# Nanobody design against a Lacticaseibacillus dithiol-disulfide isomerase

The target was a dithiol-disulfide isomerase from Lacticaseibacillus.

Target sequence: MFLFVNPLGAQCRQAEAAVFRLQQESRQKVDLHVAMLLNFQVITDILTHHHQDPKDLNLRNLVNDAAYQVALDFKAAQLQGNQKARQLLLGEQEMFNDGNFTYDPAFAMALVSGYHLNQAAFLDDRQRLATTRCLDSDQHMAQEMGVTQAPDVVVFDTASLDAGVKLGNTRNYQRLKAVCEKLAEPTSPSMLHVL

Starting nanobody, numbered sequentially along the chain: QVQLQESGGGSVQPGGSLTLSCAASGYTDSIISIGWFRQAPGKENEGVAAILWAVGRPTYADSVKGRFTISRDNAKDTVYLRMNSLKPEDTAIYYCASLNMPPITEEFVDYWGQGTQVTVSS

Backbone model:
Amino acid sequence: MFLFVNPLGAQCRQAEAAVFRLQQESRQKVDLHVAMLLNFQVITDILTHHHQDPKDLNLRNLVNDAAYQVALDFKAAQLQGNQKARQLLLGEQEMFNDGNFTYDPAFAMALVSGYHLNQAAFLDDRQRLATTRCLDSDQHMAQEMGVTQAPDVVVFDTASLDAGVKLGNTRNYQRLKAVCEKLAEPTSPSMLHVL
Amino acid sequence: QVQLQESGGGSVQPGGSLTLSCAASGYTDSIISIGWFRQAPGKENEGVAAILWAVGRPTYADSVKGRFTISRDNAKDTVYLRMNSLKPEDTAIYYCASLNMPPITEEFVDYWGQGTQVTVSS
Repeated sequence: MFLFVNPLGAQCRQAEAAVFRLQQESRQKVDLHVAMLLNFQVITDILTHHHQDPKDLNLRNLVNDAAYQVALDFKAAQLQGNQKARQLLLGEQEMFNDGNFTYDPAFAMALVSGYHLNQAAFLDDRQRLATTRCLDSDQHMAQEMGVTQAPDVVVFDTASLDAGVKLGNTRNYQRLKAVCEKLAEPTSPSMLHVL
Repeated sequence: QVQLQESGGGSVQPGGSLTLSCAASGYTDSIISIGWFRQAPGKENEGVAAILWAVGRPTYADSVKGRFTISRDNAKDTVYLRMNSLKPEDTAIYYCASLNMPPITEEFVDYWGQGTQVTVSS
């Protein structure tokens, strides 16, 4: 299962909640990949969601910087565990609820400490070329799956190698659960996986 | 799993103060936020206040801003709701809840406490 999110979390909260609930409650193992979507349309959608001018260059630069920093933080934190990275992401998204798009490194580091991540490793890892390549990989996967906006959910059965089911902005836990159960039917020795 | 135990409820006159406590136990590293909900007689459940677990950042409903304070004891897995300038409208059963997302809404609740009664009577 792939969950494409904007790094600032604006419109993605309900989809995130549905997907994370499914992974936690599913009888079958759900391999989840959380992908950071970084494109021109994501910046526009964030500003529009907050009722701000999407043509304001200063606001666009603030949003772009904040989104990139949050995305780097997420990928760096994944090296210490997916649950810790998810906790960091959800906490960092609280910086931007009021439409102030200033990234606060002190708040980010407080979350890193509070979730017991190794701070020195985190700071080193977020500067590595491998971390930047993980973000580039998320953009390539979005292109391959036809994902242009966030949130988007793509589910597929890895054993069949068939094309995934694209669910779009799903907020409905029961619909998401039904699709995953159908793909994981007992006639298939399959599980959903994360690239 | 997370278990939540509320305490500190009771009766008070208008303008009085109470402090509620919520002790969290079990797998508390999974908590994103802890908050308080209340249900008054004949009313829907209402989010009151929440705290972002890792950093202690509070949020409040407009109806309680400036009167209520939520805090976390960093040495204990305990959240406090200090309620000042209490009004008869604050009469409700108060529930501690752990949330899997920062916004204080029932949709995001993982675990509920048993509830504690607060009564403000003139």

All structures and binding changes described here were predicted by a computational model, and none was observed in an experiment.

## Across the binder's CDR loops

The first step swapped P to I at position 102, in CDR3, and left the nanobody a weaker predicted binder than the starting design. Neither version could be placed reliably on the target, so no contacts explained the difference. The starting design remained the baseline, the best design so far and the one on which the next edit was made.

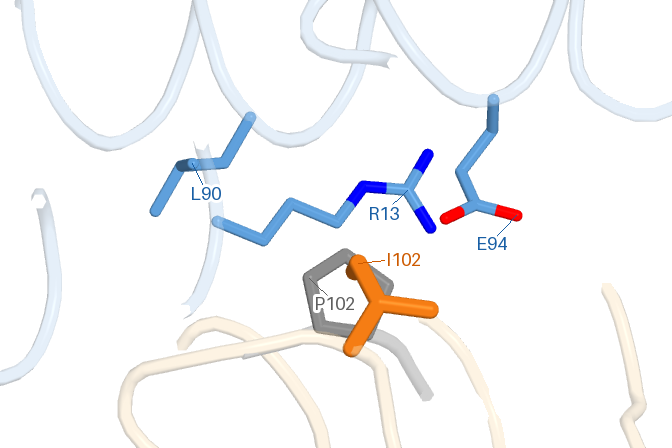
P to I at binder position 102, with the old side chain in gray, the new one in orange and target residues R13, L90 and E94 in blue. Here and below, any dashes link polar atoms that lie close in one sampled model; the text goes by what most predictions agree on, which may be fewer bonds.

When the binder carried L to Y at position 52, in CDR2, its predicted affinity fell. The edit put a larger, aromatic side chain in place of an aliphatic one, but the binding geometry was uncertain both before and after, and the cause stayed unknown. The binder kept L52.

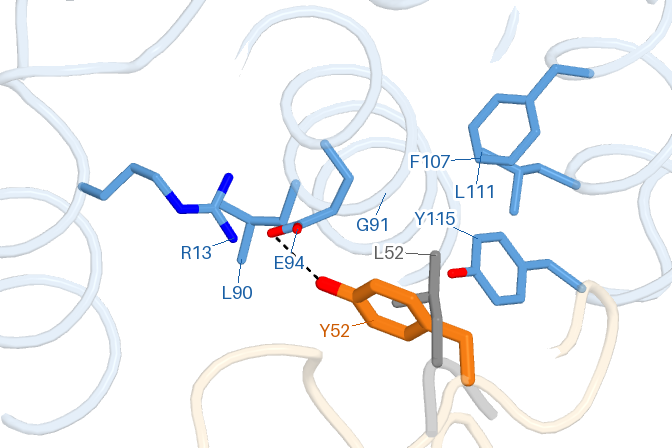
L to Y at binder position 52, shown with target residues including G91, E94, F107 and L111.

With V to L at position 55 in CDR2 and F to D at position 108 in CDR3, modelled binding was weaker than for the baseline. One edit lengthened a hydrophobic side chain, and the other exchanged an aromatic ring for a negative charge. There was no dependable complex to interpret, and both edits were dropped.

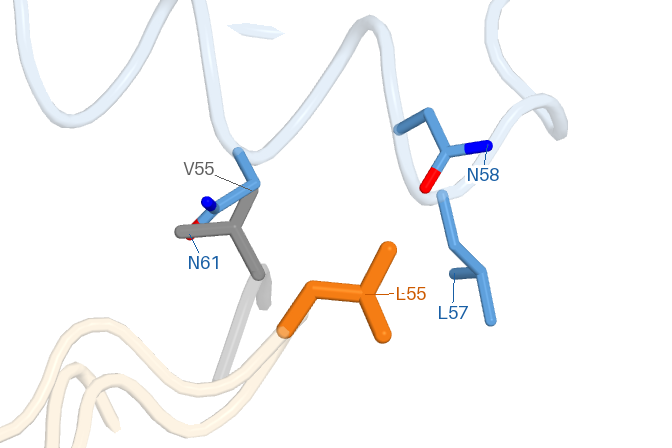
V to L at binder position 55, with the old binder laid onto the new pose beside target residues L57, N58 and N61.

Swapping D to R at position 29 in CDR1 and L to P at position 52 in CDR2 gave a weaker predicted binder. Its position on the target was again unresolved. Reversing a charge or restricting the backbone with proline could each have been costly, but this step did not separate them. The baseline stayed as it was.

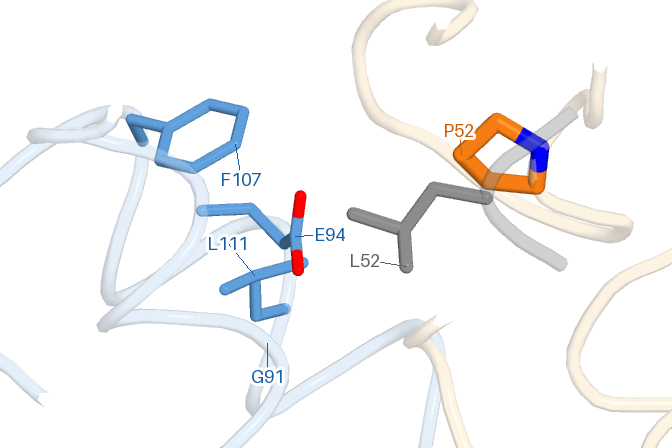
L to P at binder position 52, shown with target residues G91, E94, F107 and L111.

When the binder carried Y to S at position 27 in CDR1 along with V to L at position 55, its computed affinity dropped, still without a trustworthy pose. L55 had now appeared in two unfavorable pairs, though never alone, so its own effect was unclear. Neither edit was kept.

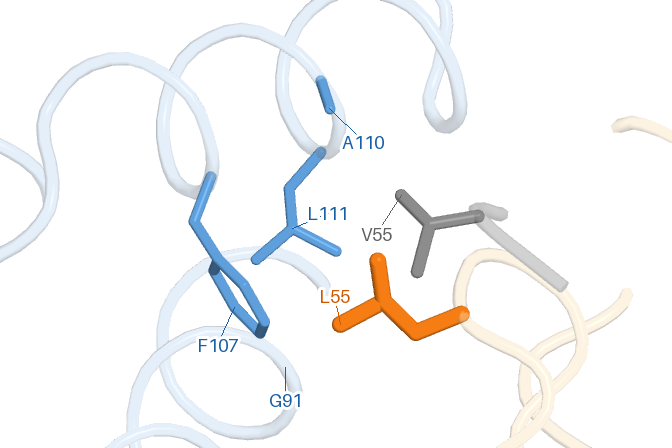
V to L at binder position 55, shown with target residues G91, F107, A110 and L111.

## The CDR3 side of the interface

With P to E at position 103, predicted binding was stronger than for the baseline. The nanobody now took up a well-defined position, in which its E103 lay against R13 on a target helix and formed a salt bridge with it. Proline could offer no such charge pairing, so the new carboxylate plausibly helped to locate the loop, although a freer backbone may also have mattered. This design became the baseline.

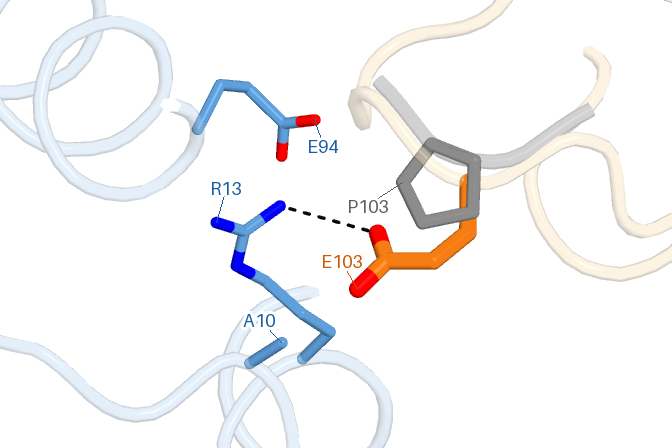
P to E at binder position 103, shown with target residues A10, R13 and E94.

Swapping M to V at position 101 left the nanobody a far weaker binder in the prediction. In the baseline, M101 had nestled among target residues R13, E16, A17, F20 and L90. With valine, the model could no longer settle on a complex. Methionine is long and flexible, and the short, branched valine probably could not fill the same space. M101 was retained.

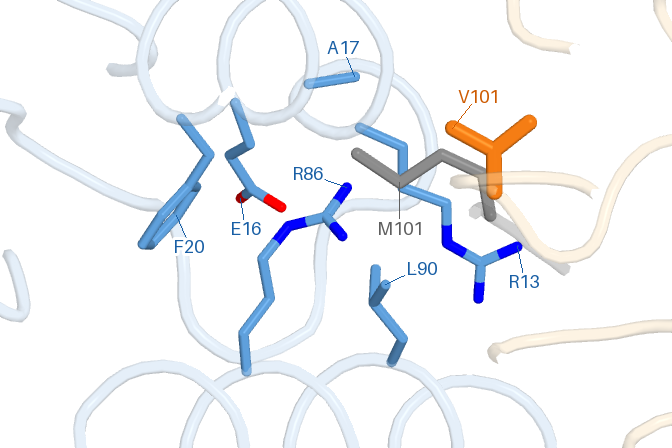
M to V at binder position 101, shown with target residues R13, E16, A17, F20, R86 and L90.

When the binder carried E to Y at position 107, its predicted affinity fell sharply. E107 had rested against target Q14 and made a hydrogen bond to it, whereas the tyrosine variant had no reliable placement. A carboxylate is a good partner for a glutamine amide, and a bulky neutral ring may have been unable to reproduce that arrangement. The edit was discarded.

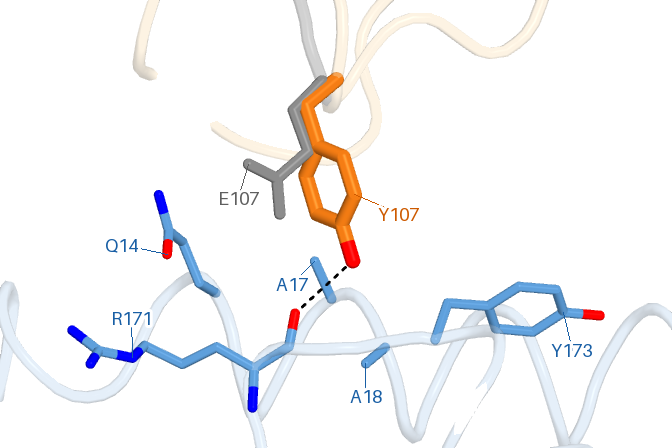
E to Y at binder position 107, shown with target residues Q14, A17, A18, R171 and Y173.

With N to Y at position 100, modelled binding was stronger than for the baseline. N100 had only grazed target R86 and L90. Y100 instead lay against target A17, F20 and R21 and formed a hydrogen bond to the backbone of A17. Tyrosine appeared to suit this helix because it combined a broad packing surface with a hydroxyl group able to hydrogen bond.

Elsewhere, binder D110 gained a hydrogen bond to target Q24. Some packing was lost, between binder L52 and target G91, binder M101 and target E16, and binder E103 and target R13. The gains seemed to outweigh these losses, and Y100 joined E103 in the baseline.

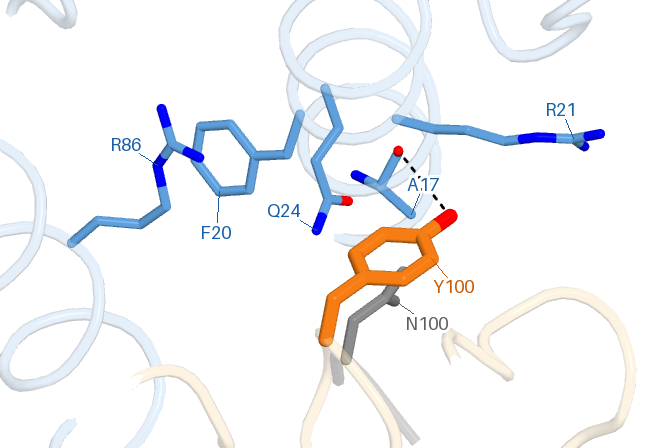
N to Y at binder position 100, shown with target residues A17, F20, R21, Q24 and R86.

## The CDR1 and CDR2 side of the interface

Swapping I to T at position 32 in CDR1 and R to K at position 57 in CDR2 made the nanobody a stronger predicted binder. I32 had leaned on target Q87 and L90, while T32 made a hydrogen bond through its backbone to target Y115. R57 had sat against target F107, while K57 bonded to the backbone of target E94.

Nearby, the backbones of binder D29 and I31 gained hydrogen bonds to target Q83 and Q87, respectively, and binder A54 came against target L111. This suggested that both loops had seated better, though neither edit could be credited alone. Both were carried forward.

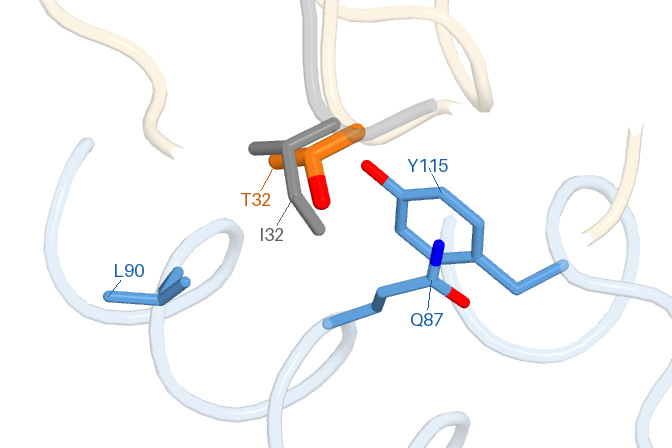
I to T at binder position 32, shown with target residues Q87, L90 and Y115.

When the binder carried A to V at position 54, in CDR2, its computed affinity held about steady. Valine touched the same target residues as alanine: L111, G114 and Y115. In the binder's CDR1, the backbone hydrogen bonds from D29, I31 and T32 to target Q83, Q87 and Y115, respectively, gave way to bonds from S30 and T32 to target Q87 and from I31 to target Y115. The site apparently had room for the extra methyl groups but gained little from them. The baseline kept A54.

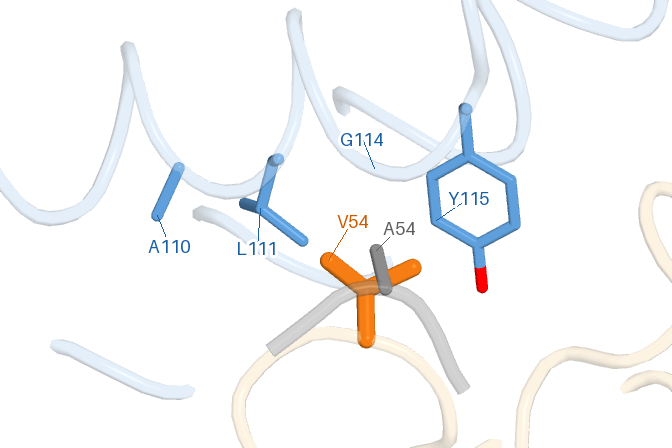
A to V at binder position 54, shown with target residues A110, L111, G114 and Y115.

With I to G at position 31, in CDR1, predicted binding was far weaker than for the baseline. Glycine preserved the backbone hydrogen bond to target Q87, so the position's own contact did not explain the drop. Binder D29, however, lost its backbone bonds to target Q83 and Q87. New contacts formed between binder T28 and target H116, binder S30 and target Q83, and binder L52 and target G91, but evidently did not compensate. The isoleucine may have supported a loop shape that flexible glycine could not hold, and I31 stayed.

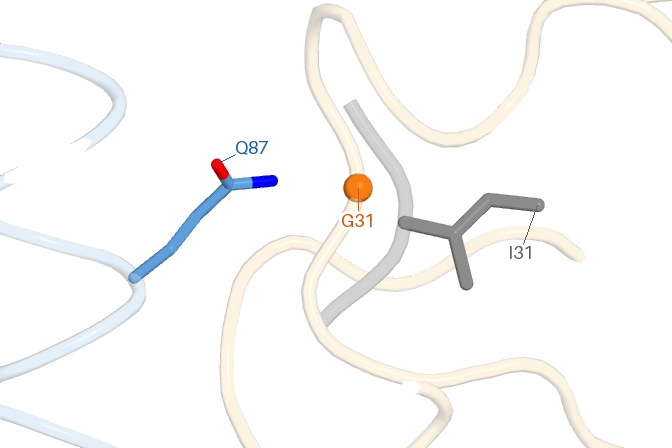
I to G at binder position 31, shown with target residue Q87.

Swapping I to V at position 31 left an about equally good predicted binder. The backbone of V31 bonded to target Y115, where that of I31 had bonded to Q87. Binder S30 and T32 took up hydrogen bonds to target Q87, and T32 also met target L90. The backbone bonds from binder D29 to target Q83 and from binder T32 to target Y115 disappeared.

Taken with the glycine result, this suggested that a branched hydrophobic side chain at position 31 mattered more than the exact pattern of hydrogen bonds. The baseline was unchanged.

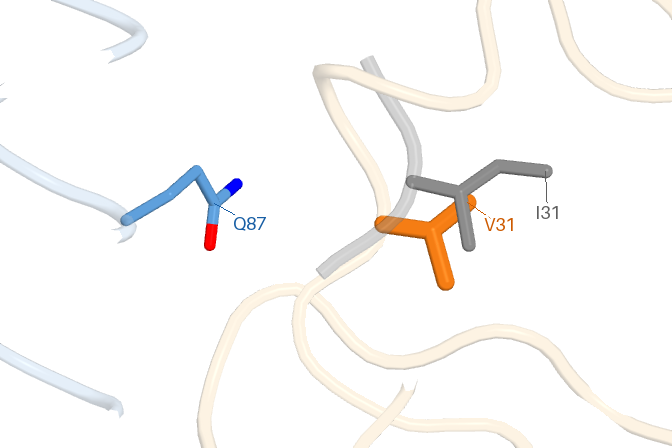
I to V at binder position 31, shown with target residue Q87.

## CDR3 and CDR1 against the target helices

When the binder carried F to Y at position 108, in CDR3, its predicted affinity rose. Both rings rested on target A17, and no new hydrogen bond appeared, so the contacts did not account for the gain. The hydroxyl might have suited a partly exposed position while leaving the aromatic packing intact. Y108 entered the baseline.

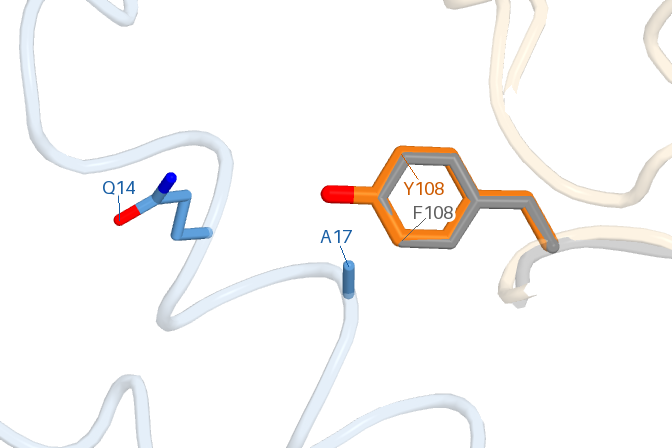
F to Y at binder position 108, shown with target residues Q14 and A17.

With T to Q at position 32 in CDR1 and Y to R at position 100 in CDR3, modelled binding was weaker than for the baseline. In place of the backbone bond from T32 to target Y115, Q32 lay against target Q87 and L90 and made hydrogen bonds to Y115 and the backbone of Q87. Binder W53 lost its packing with target Y115.

R100 stayed against target R21 and formed a salt bridge with target E25, but gave up the tyrosine's contacts with A17 and F20 and brought its positive charge close to that of R21. Lost aromatic packing and charge repulsion may have outweighed the new polar bonds, although the share of each edit was unknown. Neither was kept.

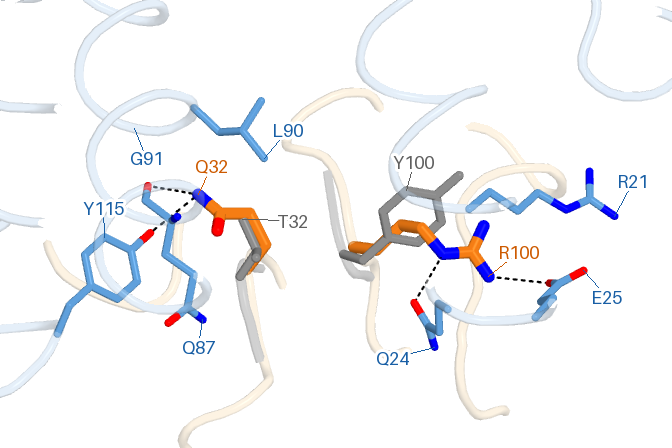
Y to R at binder position 100 and T to Q at position 32, shown with target residues including R21, E25, Q87, L90 and Y115.

Swapping T back to I at position 32 and M to V at position 101 left a much weaker predicted binder. In the baseline, the backbone of T32 had bonded to target Y115, and M101 had touched target A17 and L90. The edited binder could not be positioned with any certainty. Valine at 101 had caused a similar collapse by itself in an earlier baseline, which made it the likelier cause, though a cost from I32 could not be excluded. Both edits were dropped.

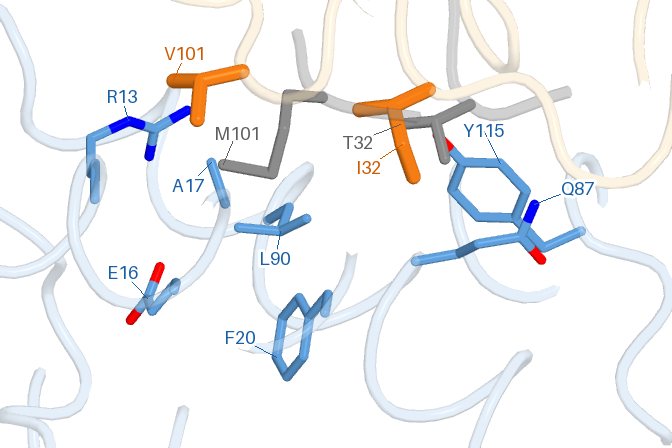
M to V at binder position 101 and T to I at position 32, shown with target residues including A17, F20, Q87, L90 and Y115.

## The whole interface

The best design overall carried I to T at position 32, R to K at position 57, N to Y at position 100, P to E at position 103 and F to Y at position 108. Its predicted binding was far better than that of the starting design, and its interface was modelled with confidence.

Final nanobody: QVQLQESGGGSVQPGGSLTLSCAASGYTDSITSIGWFRQAPGKENEGVAAILWAVGKPTYADSVKGRFTISRDNAKDTVYLRMNSLKPEDTAIYYCASLYMPEITEEYVDYWGQGTQVTVSS

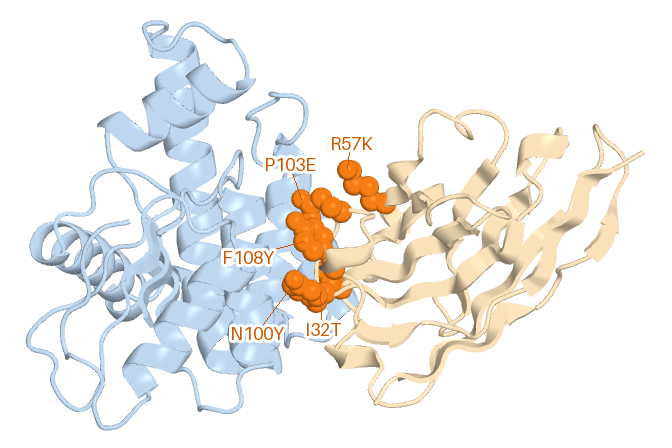
The whole final complex, with the target in pale blue, the binder in pale orange and the side chains that differ from the start as orange spheres.

Along the target helix from R13 to Q24, the predictions favored a CDR3 that combined hydrophobic packing with acidic side chains. The packing came from a tyrosine at binder position 100 against target A17, F20 and R21, a long, flexible methionine at 101 between target A17 and L90, and a tyrosine at 108 on target A17. Binder P102 lay against target R13, L90 and E94. Glutamate was favored at 103, where it paired with target R13 despite the nearby negative charge of target E94, and was preferred to tyrosine at 107. Binder D110 added a hydrogen bond to target Q24.

On the target patch formed by F107, A110, L111, G114 and Y115, the predictions favored largely nonpolar packing from CDR2. This came from binder W53, a small residue at 54 (alanine or valine), V55 and K57, which rested on target F107 in the final model. CDR1 supplied hydrogen bonds, many through its backbone: binder Y27 to target Q83, D29 to target Q83, Q87 and H116, I31 to target Q87, and T32 to target Y115. Isoleucine and valine both served at 31, and T32 and K57 were supported as a pair.

The predictions argued most strongly against glycine at binder position 31, valine at 101 and tyrosine at 107. They also disfavored isoleucine at 102 and tyrosine at 52 in the starting design, and the combination of glutamine at 32 with arginine at 100, which put a positive charge beside target R21 where an aromatic ring had fitted.